Student: The target is a bacterial cytotoxin, or possibly one domain of it: MASKDRIRRKLRVPEEVVALIRGCHPQLKRKIKAGLRHILTEPESGKSLKDELEGIKSYRISRFRIIYRISSKQIIDVVAVGPRKTIYEETYRIIKKESNP

The starting binder is a nanobody: QVQLQESGGGLVMTGGSLRLSCAVSGRTSDFFAMAWFRQAPGKEREFVSGMYLFLDLTYSADSVKDRFTISRDKTKNTVYLQMNSLKPEDTAVYYCAAVRIGRGGGGAGPEDFDYWGQGTQVTVSS

Structure prediction before any mutation:
């Protein structure tokens, strides 16, 4: 039986993050885009972050991470994309700026 | 200024097929998502099928997912809606819609899209 029509979620990606993804090596770019598709369909698949980053999730792509939050049932906001080694510090700076503009 | 122009509408018998085109006066790569909506007389505009262009990911209303397929041709900056097994209830004006990168993406509400075409009439007769 066909179910009710449901378009589940919007994925919001900041323009600077889109630009970063577009500048990646083709293989990495494809993996990041596949990761974004997976997050859109299974938003709970990322690892929940702790402490100052509580409420934020991290999706692993090799040595890179997609940092995102589930802002509502219908909205997923990408916060940052970058190398594992620097992304959590970068995310902390972004979050601090949001709460202390 | 970006414009969207639909074409390919017309009269078709029940069970028939049509392919709608939506030509973008700019580049489709400037948009995060594009979609088709439709509006029958006396009804609200409803979502039909969409594509996250940045992700190459399609999504469709359950009522049409078995019969309609959205696709695109990047070199022609055009998005298509292939409509098969048409039924009288598919009769409507079909609209192409788009939303820019940075504005958010996707969804099924008219409010999720900023740019709209003029529409093309599809009439399915019994």
């Amino acid at each position: 039986m066909a179910s009710k029509d449901r378009i589940r979620r919007k994925l919001r990606v900041p323009e600077e993050v889109v630009a970063l993804i577009r500048g990646c090596h083709p293989q990495l770019k494809r993996k990041i885009k596949a990761g974004l598709r997976h997050i859109l369909t299974e938003p709970e698949s990322g690892k929940s972050l702790k402490d100052e980053l509580e409420g934020i999730k991290s999706y692993r792509i090799s040595r890179f991470r997609i940092i995102y939050r589930i802002s509502s049932k219908q909205i997923i906001d990408v916060v940052a994309v970058g190398p594992r080694k620097t992304i959590y510090e970068e995310t902390y700076r972004i979050i601090k700026k949001e709460s202390n503009p | 200024q970006v414009q969207l122009q639909e074409s390919g509408g017309g009269l078709v018998m029940t069970g028939g097929s049509l392919r709608l085109s939506c030509a973008v006066s700019g580049r489709t790569s400037d948009f995060f998502a594009m979609a088709w909506f439709r509006q029958a007389p006396g009804k609200e505009r409803e979502f039909v099928s969409g594509m996250y262009l940045f992700l190459d990911l399609t999504y469709s209303a359950d009522s049409v997912k078995d019969r309609f397929t959205i696709s695109r041709d990047k070199t022609k900056n055009t998005v298509y809606l292939q409509m098969n097994s048409l039924k009288p209830e598919d009769t409507a004006v079909y609209y192409c819609a788009a939303v820019r990168i940075g504005r958010g993406g996707g969804g099924a509400g008219p409010e999720d899209f900023d740019y709209w075409g003029q529409g093309t009439q599809v009439t399915v007769s019994s």

How does it sit, numbering each chain sequentially?

Tutor: Every structure and binding effect here, however plausible, is computed rather than measured. The nanobody's CDR2 lies against the target's helices: Phe54 meets target Val18, Ile21 and Lys33, Leu55 meets target Leu36 and Arg37, and Tyr52 touches target Leu40. In CDR1, Phe32 covers target Leu11 and Val13, while Asp112 in CDR3 forms a salt bridge with target Lys10.

Student: What do phenylalanine in place of Leu55 and aspartate in place of Gly102 do to the strength of the complex?

Tutor: They are predicted to weaken it greatly. Leu55 nestles against a target helix, and Gly102 in CDR3 grazes target Val13 and Glu15. The mutant has no reliable placement, so crowding and charge repulsion are only guesses.

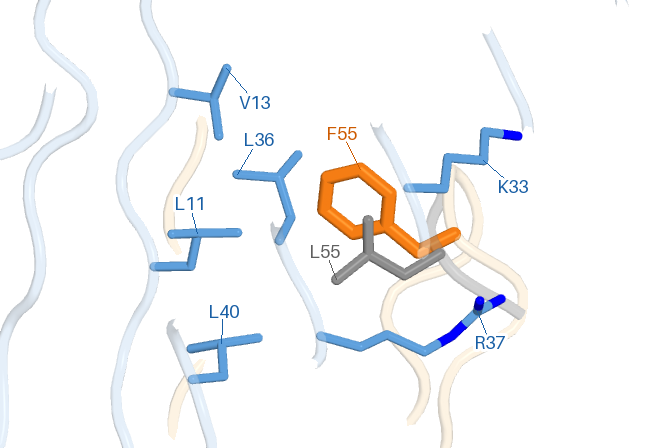
Phenylalanine (orange) in place of Leu55 (gray), with target residues including Leu36 and Arg37 in blue. Dashes in these pictures mark polar contacts in a single prediction; the discussion ignores those that don't recur across predictions.

Student: Should tyrosine in place of Phe54 keep, gain or lose binding?

Tutor: It is likely to lose much of it, and no convincing pose emerges. The added hydroxyl may be poorly tolerated beside the target's greasy Val18 and Ile21.

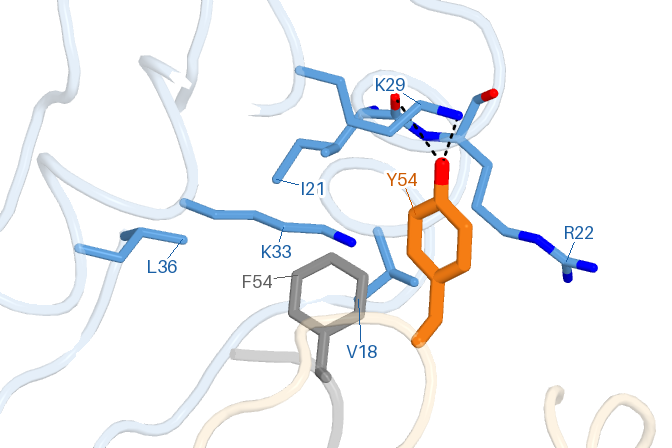
Tyrosine in place of Phe54, with target Val18, Ile21 and Lys33.

Student: What does isoleucine in place of Phe54 do to binding?

Tutor: It weakens predicted binding. Isoleucine keeps target Val18 but trades Ile21 and Lys33 for Arg22. The nanobody's Tyr52 and Leu55 also lose hydrogen bonds, suggesting that this version of CDR2 seats less well.

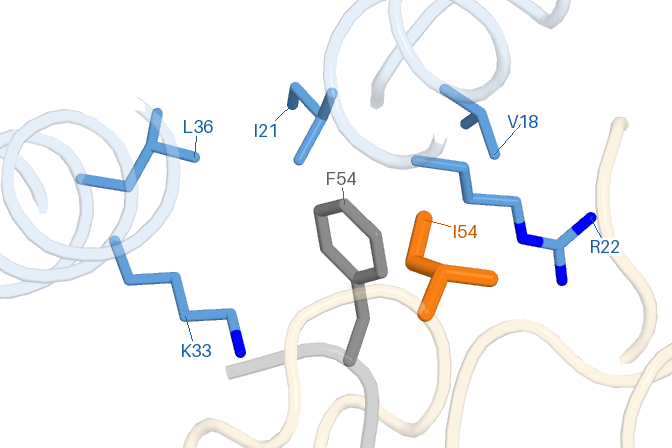
Isoleucine in place of Phe54, with target Val18, Ile21 and Arg22.

Student: How does lysine in place of Leu55 affect the complex's strength?

Tutor: It is predicted to weaken it sharply, leaving no dependable pose. A positive charge probably suits neither of leucine's target partners, hydrophobic Leu36 and positive Arg37.

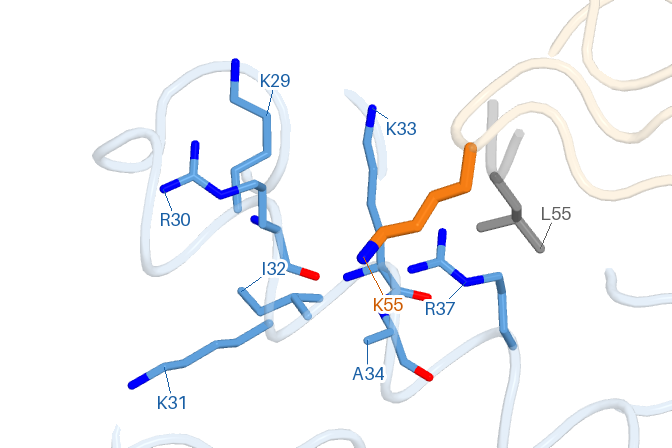
Lysine in place of Leu55, laid onto the earlier pose, with target Lys33 and Arg37.

Student: With serine in place of Gly104 and glutamate in place of Asp112, is binding kept, gained or lost?

Tutor: Some is likely lost. Ser104 rests on target Arg12, which glycine only brushes, and Glu112 preserves the salt bridge, but the nanobody's Phe54 lets go of target Lys33. Neither edit can be blamed alone.

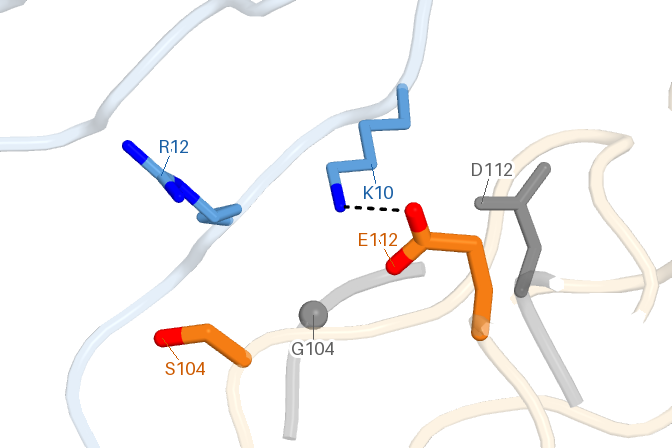
Serine in place of Gly104 and glutamate in place of Asp112, with target Lys10 and Arg12.

Student: What do serine in place of Gly104 and isoleucine in place of Gly105 do to binding?

Tutor: Predicted binding falls steeply. These CDR3 glycines skim the target's strand. Their replacements pack along it, and serine hydrogen-bonds to the backbone of target Val13, although Phe54 loses its packing on target Lys33. The contacts don't explain so large a drop.

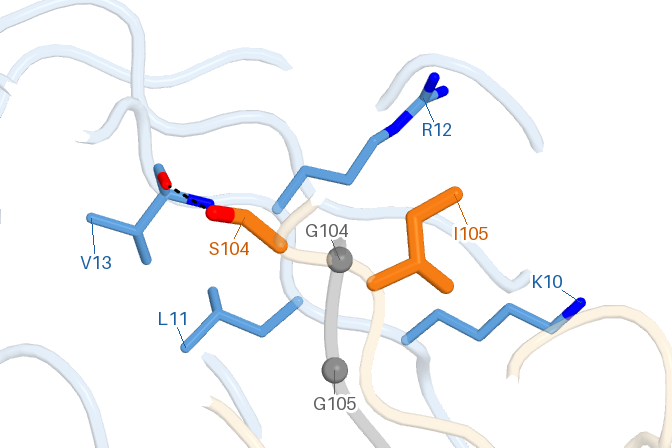
Serine in place of Gly104 and isoleucine in place of Gly105, with target Lys10 through Val13.

Student: What do asparagine in place of Gly106 and glutamate in place of Asp112 do to the complex?

Tutor: They are expected to weaken it severely. Both original residues lie by target Lys10, and the mutant cannot be placed with confidence. CDR3 may need glycine's flexibility, but that edit isn't isolated.

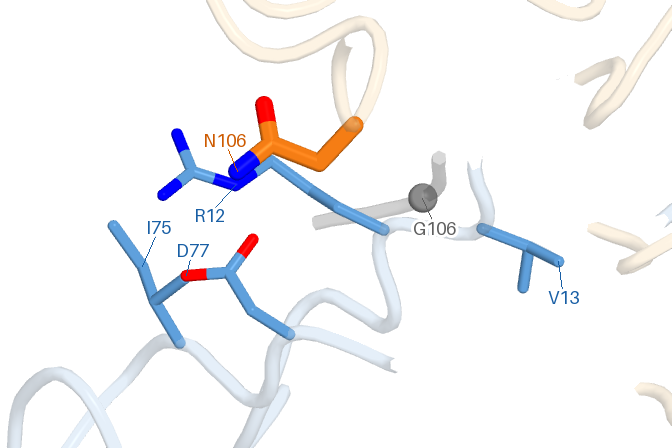
Asparagine in place of Gly106, laid onto the earlier pose, with target Arg12 and Val13.

Student: Is leucine in place of Ser29 expected to keep, gain or lose binding?

Tutor: It is likely to lose binding. The backbone of Ser29 hydrogen-bonds to target Arg22, whereas leucine finds no lasting partner. The nanobody shifts, and its Phe31 takes over target Val18 and Ile21 from Phe54.

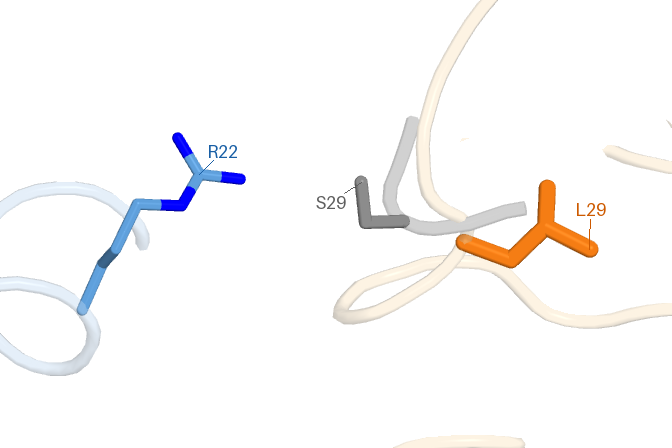
Leucine in place of Ser29, with target Arg22.

Student: What does leucine in place of Ala108 do to binding?

Tutor: It greatly weakens predicted binding, with no trustworthy pose. This CDR3 alanine just reaches target Ile7, and there may be no room for more bulk.

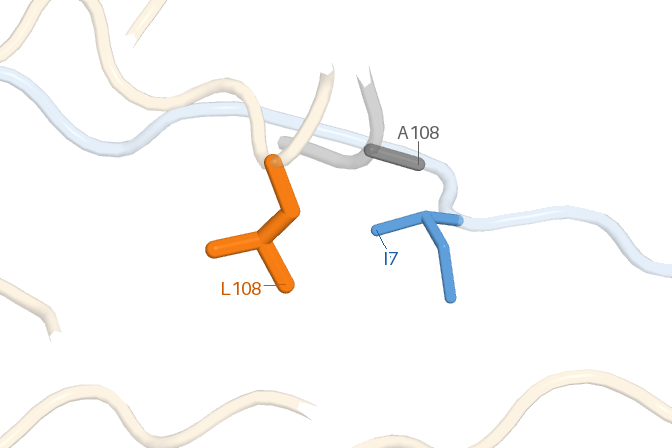
Leucine in place of Ala108, laid onto the earlier pose, with target Ile7.

Student: What does tyrosine in place of Leu57 do to the strength of the complex?

Tutor: It strengthens the modelled complex, and this mutant becomes the current lead. Leucine touches only target Arg37, while tyrosine also reaches Leu40 and Thr41, its broad ring plausibly covering more of the helix. The nanobody's Tyr52 also gains packing on target Leu11 and a hydrogen bond to its backbone.

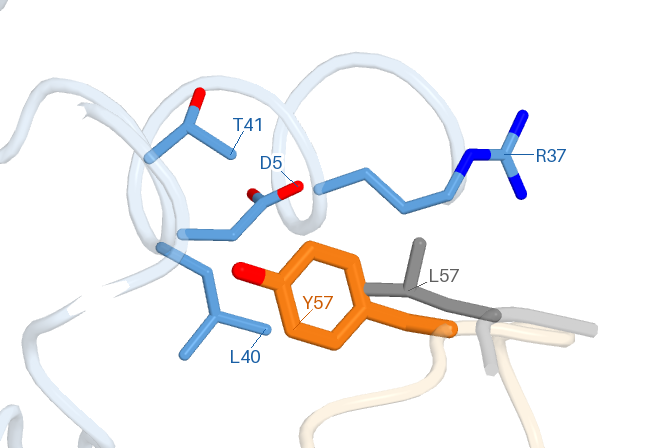
Tyrosine in place of Leu57, with target Arg37, Leu40 and Thr41.

Student: Should isoleucine in place of Tyr52, with leucine in place of Phe54, keep, gain or lose binding?

Tutor: The pair is likely to gain binding, and both join the current lead. Ile52 gives up tyrosine's hydrogen bonds and only skims target Leu11 and Leu40. Leu54 keeps target Val18 and Ile21 and the backbone hydrogen bond to Lys33, while the backbone of the nanobody's Ser60 newly bonds to target Arg8. Smaller side chains may let CDR2 settle better.

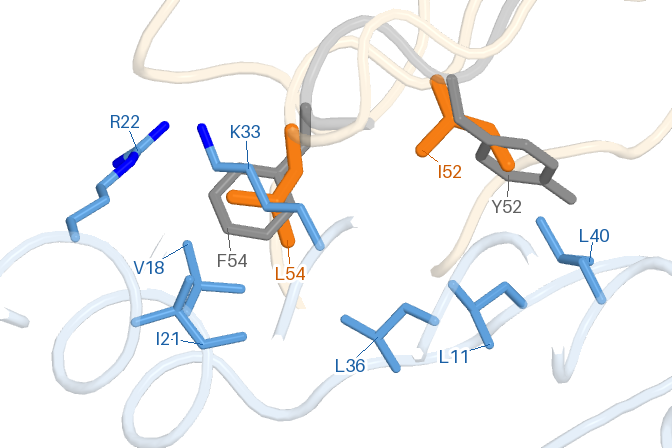
Isoleucine in place of Tyr52 and leucine in place of Phe54, with target Leu11, Val18, Ile21 and Leu40.

Student: What does arginine in place of Phe32 do to binding?

Tutor: Computed binding is far weaker, and the pose becomes uncertain. Phenylalanine covers target Leu11 and Val13, a nonpolar patch where burying a charge is probably costly.

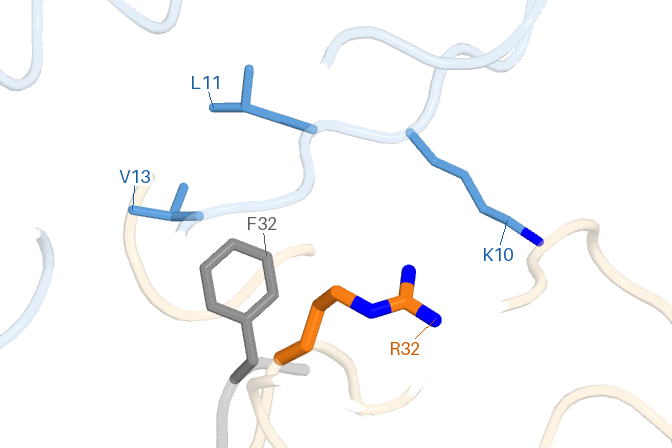
Arginine in place of Phe32, with target Lys10, Leu11 and Val13.

Student: How does proline in place of Ile101 affect the complex's strength?

Tutor: Nothing notable is predicted, so the current lead stays. Proline keeps target Glu15 but loses Val18. Its neighbour Gly102 gains a backbone hydrogen bond with target Val13, while the nanobody's Ser29 loses its bond to target Arg22, so the changes may cancel.

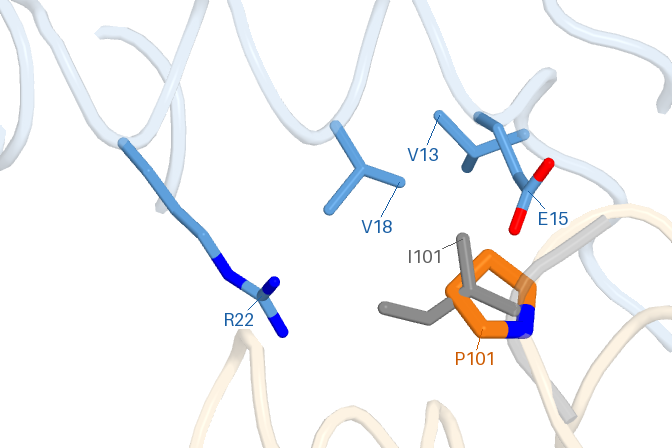
Proline in place of Ile101, with target Val13, Glu15 and Val18.

Student: Would asparagine in place of Phe31 keep, gain or lose binding?

Tutor: It is likely to gain binding, and it enters the current lead. Phe31 has no stable target contact, and asparagine merely grazes target Val18, so the benefit looks indirect. The nanobody's Asp30 gains a salt bridge with target Arg22, and Ile101 pairs backbones with target Val13, apparently outweighing contacts lost by Ser29 and Phe32 in CDR1.

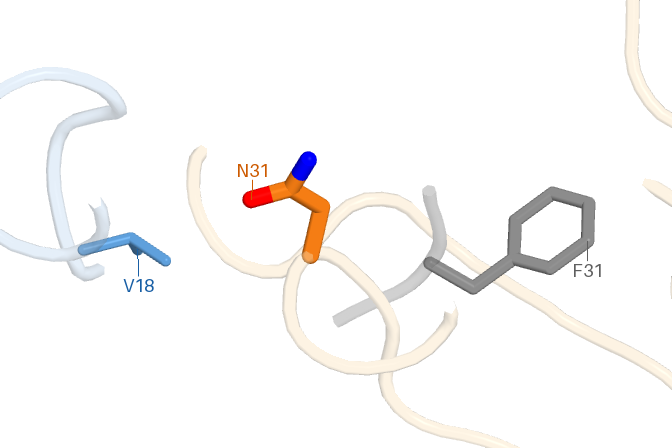
Asparagine in place of Phe31, with target Val18.

Student: What does phenylalanine in place of Leu54 do to binding now?

Tutor: Predicted binding holds steady, and leucine stays. The ring keeps target Val18 and exchanges Ile21 for Val13 and Leu36. This hints that Ile52 matters more in the earlier pair, though the background differs.

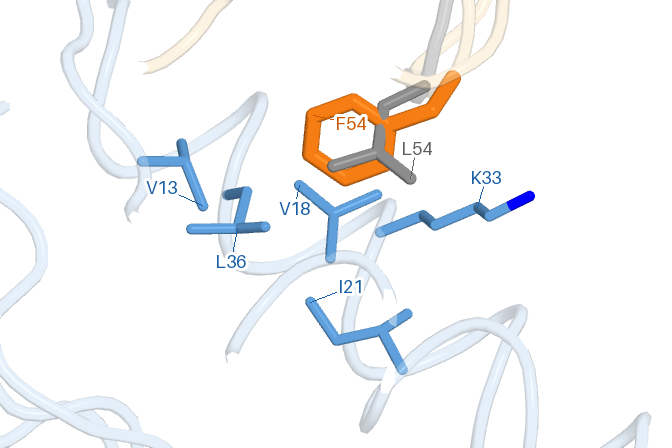
Phenylalanine in place of Leu54, with target Val13, Val18 and Leu36.

Student: What does isoleucine in place of Leu54 do to the complex?

Tutor: Nothing notable is expected, and the current lead stands. Isoleucine reproduces leucine's contacts, and the nanobody's Asp56 adds a salt bridge with target Lys33. Since isoleucine fares worse in the starting design, its fit seems to depend on its surroundings.

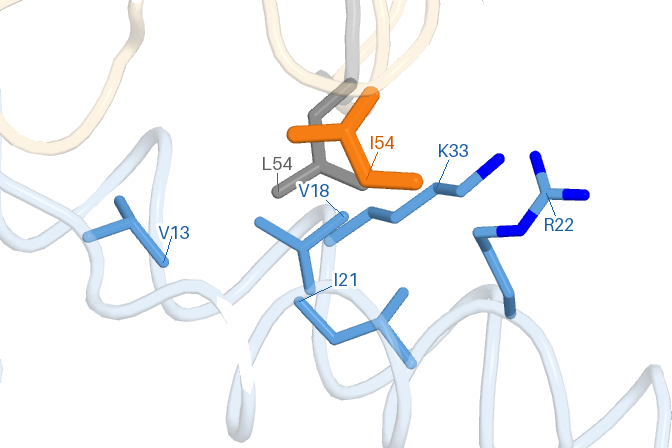
Isoleucine in place of Leu54, with target Val18, Ile21 and Lys33.

Student: With tyrosine in place of Leu55 and aspartate in place of Gly102, is binding kept, gained or lost?

Tutor: Much is likely lost. Tyrosine adds packing on target Leu11 but loses the backbone hydrogen bond to target Arg37. Aspartate forfeits glycine's backbone pairing with target Val13 and sits near the similarly negative target Glu15. Either edit could be responsible.

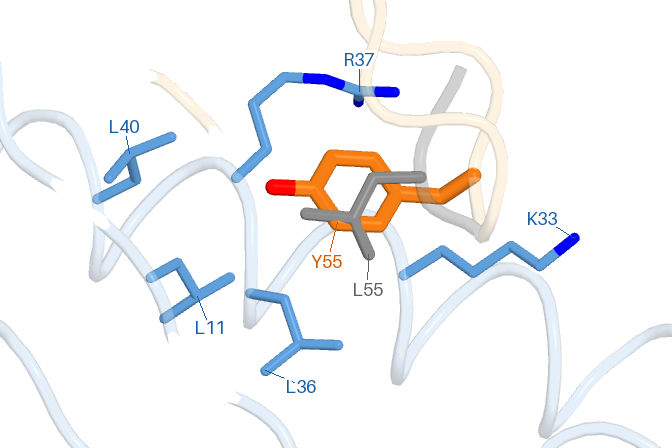
Tyrosine in place of Leu55, with target Leu11, Leu36 and Arg37.

Student: What do leucine in place of Ile52 and asparagine in place of Gly107 do to binding?

Tutor: They weaken predicted binding greatly. Leucine rests on target Leu11 and asparagine on target Lys10, where the originals make only glancing contacts, so packing doesn't explain it. Altered loop shape is one possibility.

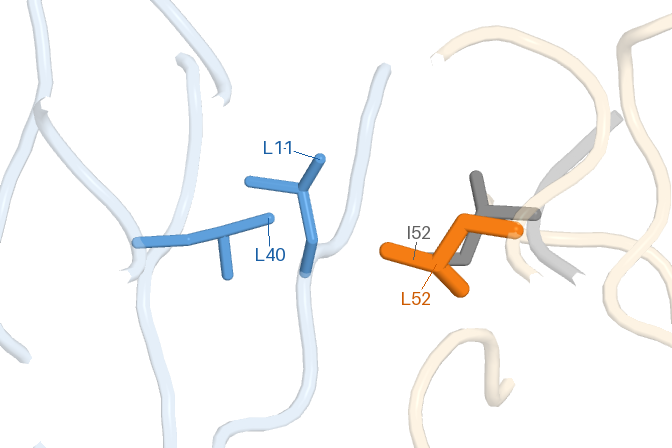
Leucine in place of Ile52, with target Leu11 and Leu40.

Student: Which design comes out best overall?

Tutor: The current lead, predicted to bind far better than the start, with a confidently modelled interface. It carries asparagine in place of Phe31, isoleucine in place of Tyr52, leucine in place of Phe54 and tyrosine in place of Leu57: QVQLQESGGGLVMTGGSLRLSCAVSGRTSDNFAMAWFRQAPGKEREFVSGMILLLDYTYSADSVKDRFTISRDKTKNTVYLQMNSLKPEDTAVYYCAAVRIGRGGGGAGPEDFDYWGQGTQVTVSS

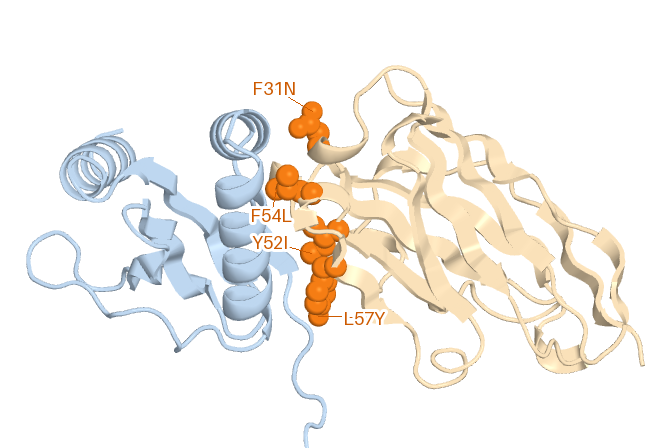
The whole final complex, with the target pale blue, the nanobody pale orange and the changed side chains as orange spheres.

Student: What does this target want from a binder?

Tutor: The predictions favor a hydrophobic CDR2 against the helices: a nonpolar side chain at 54 for target Val18 and Ile21, leucine at 55 for target Leu36 and Arg37, and tyrosine at 57 for target Arg37 and Leu40. Isoleucine at 52 and asparagine at 31 are favored despite little direct contact. CDR3 works largely through its backbone, with Ile101 and Gly102 pairing with target Val13, and Gly105 with target Leu11. Aspartates at binder positions 30 and 112 complement target Arg22 and Lys10.

The predictions disfavor positive charge at binder positions 32 and 55, tyrosine at 54, and leucine at 29 or 108. Aromatic rings at 55 and replacements for the CDR3 glycines also look risky, though that evidence comes only from paired edits.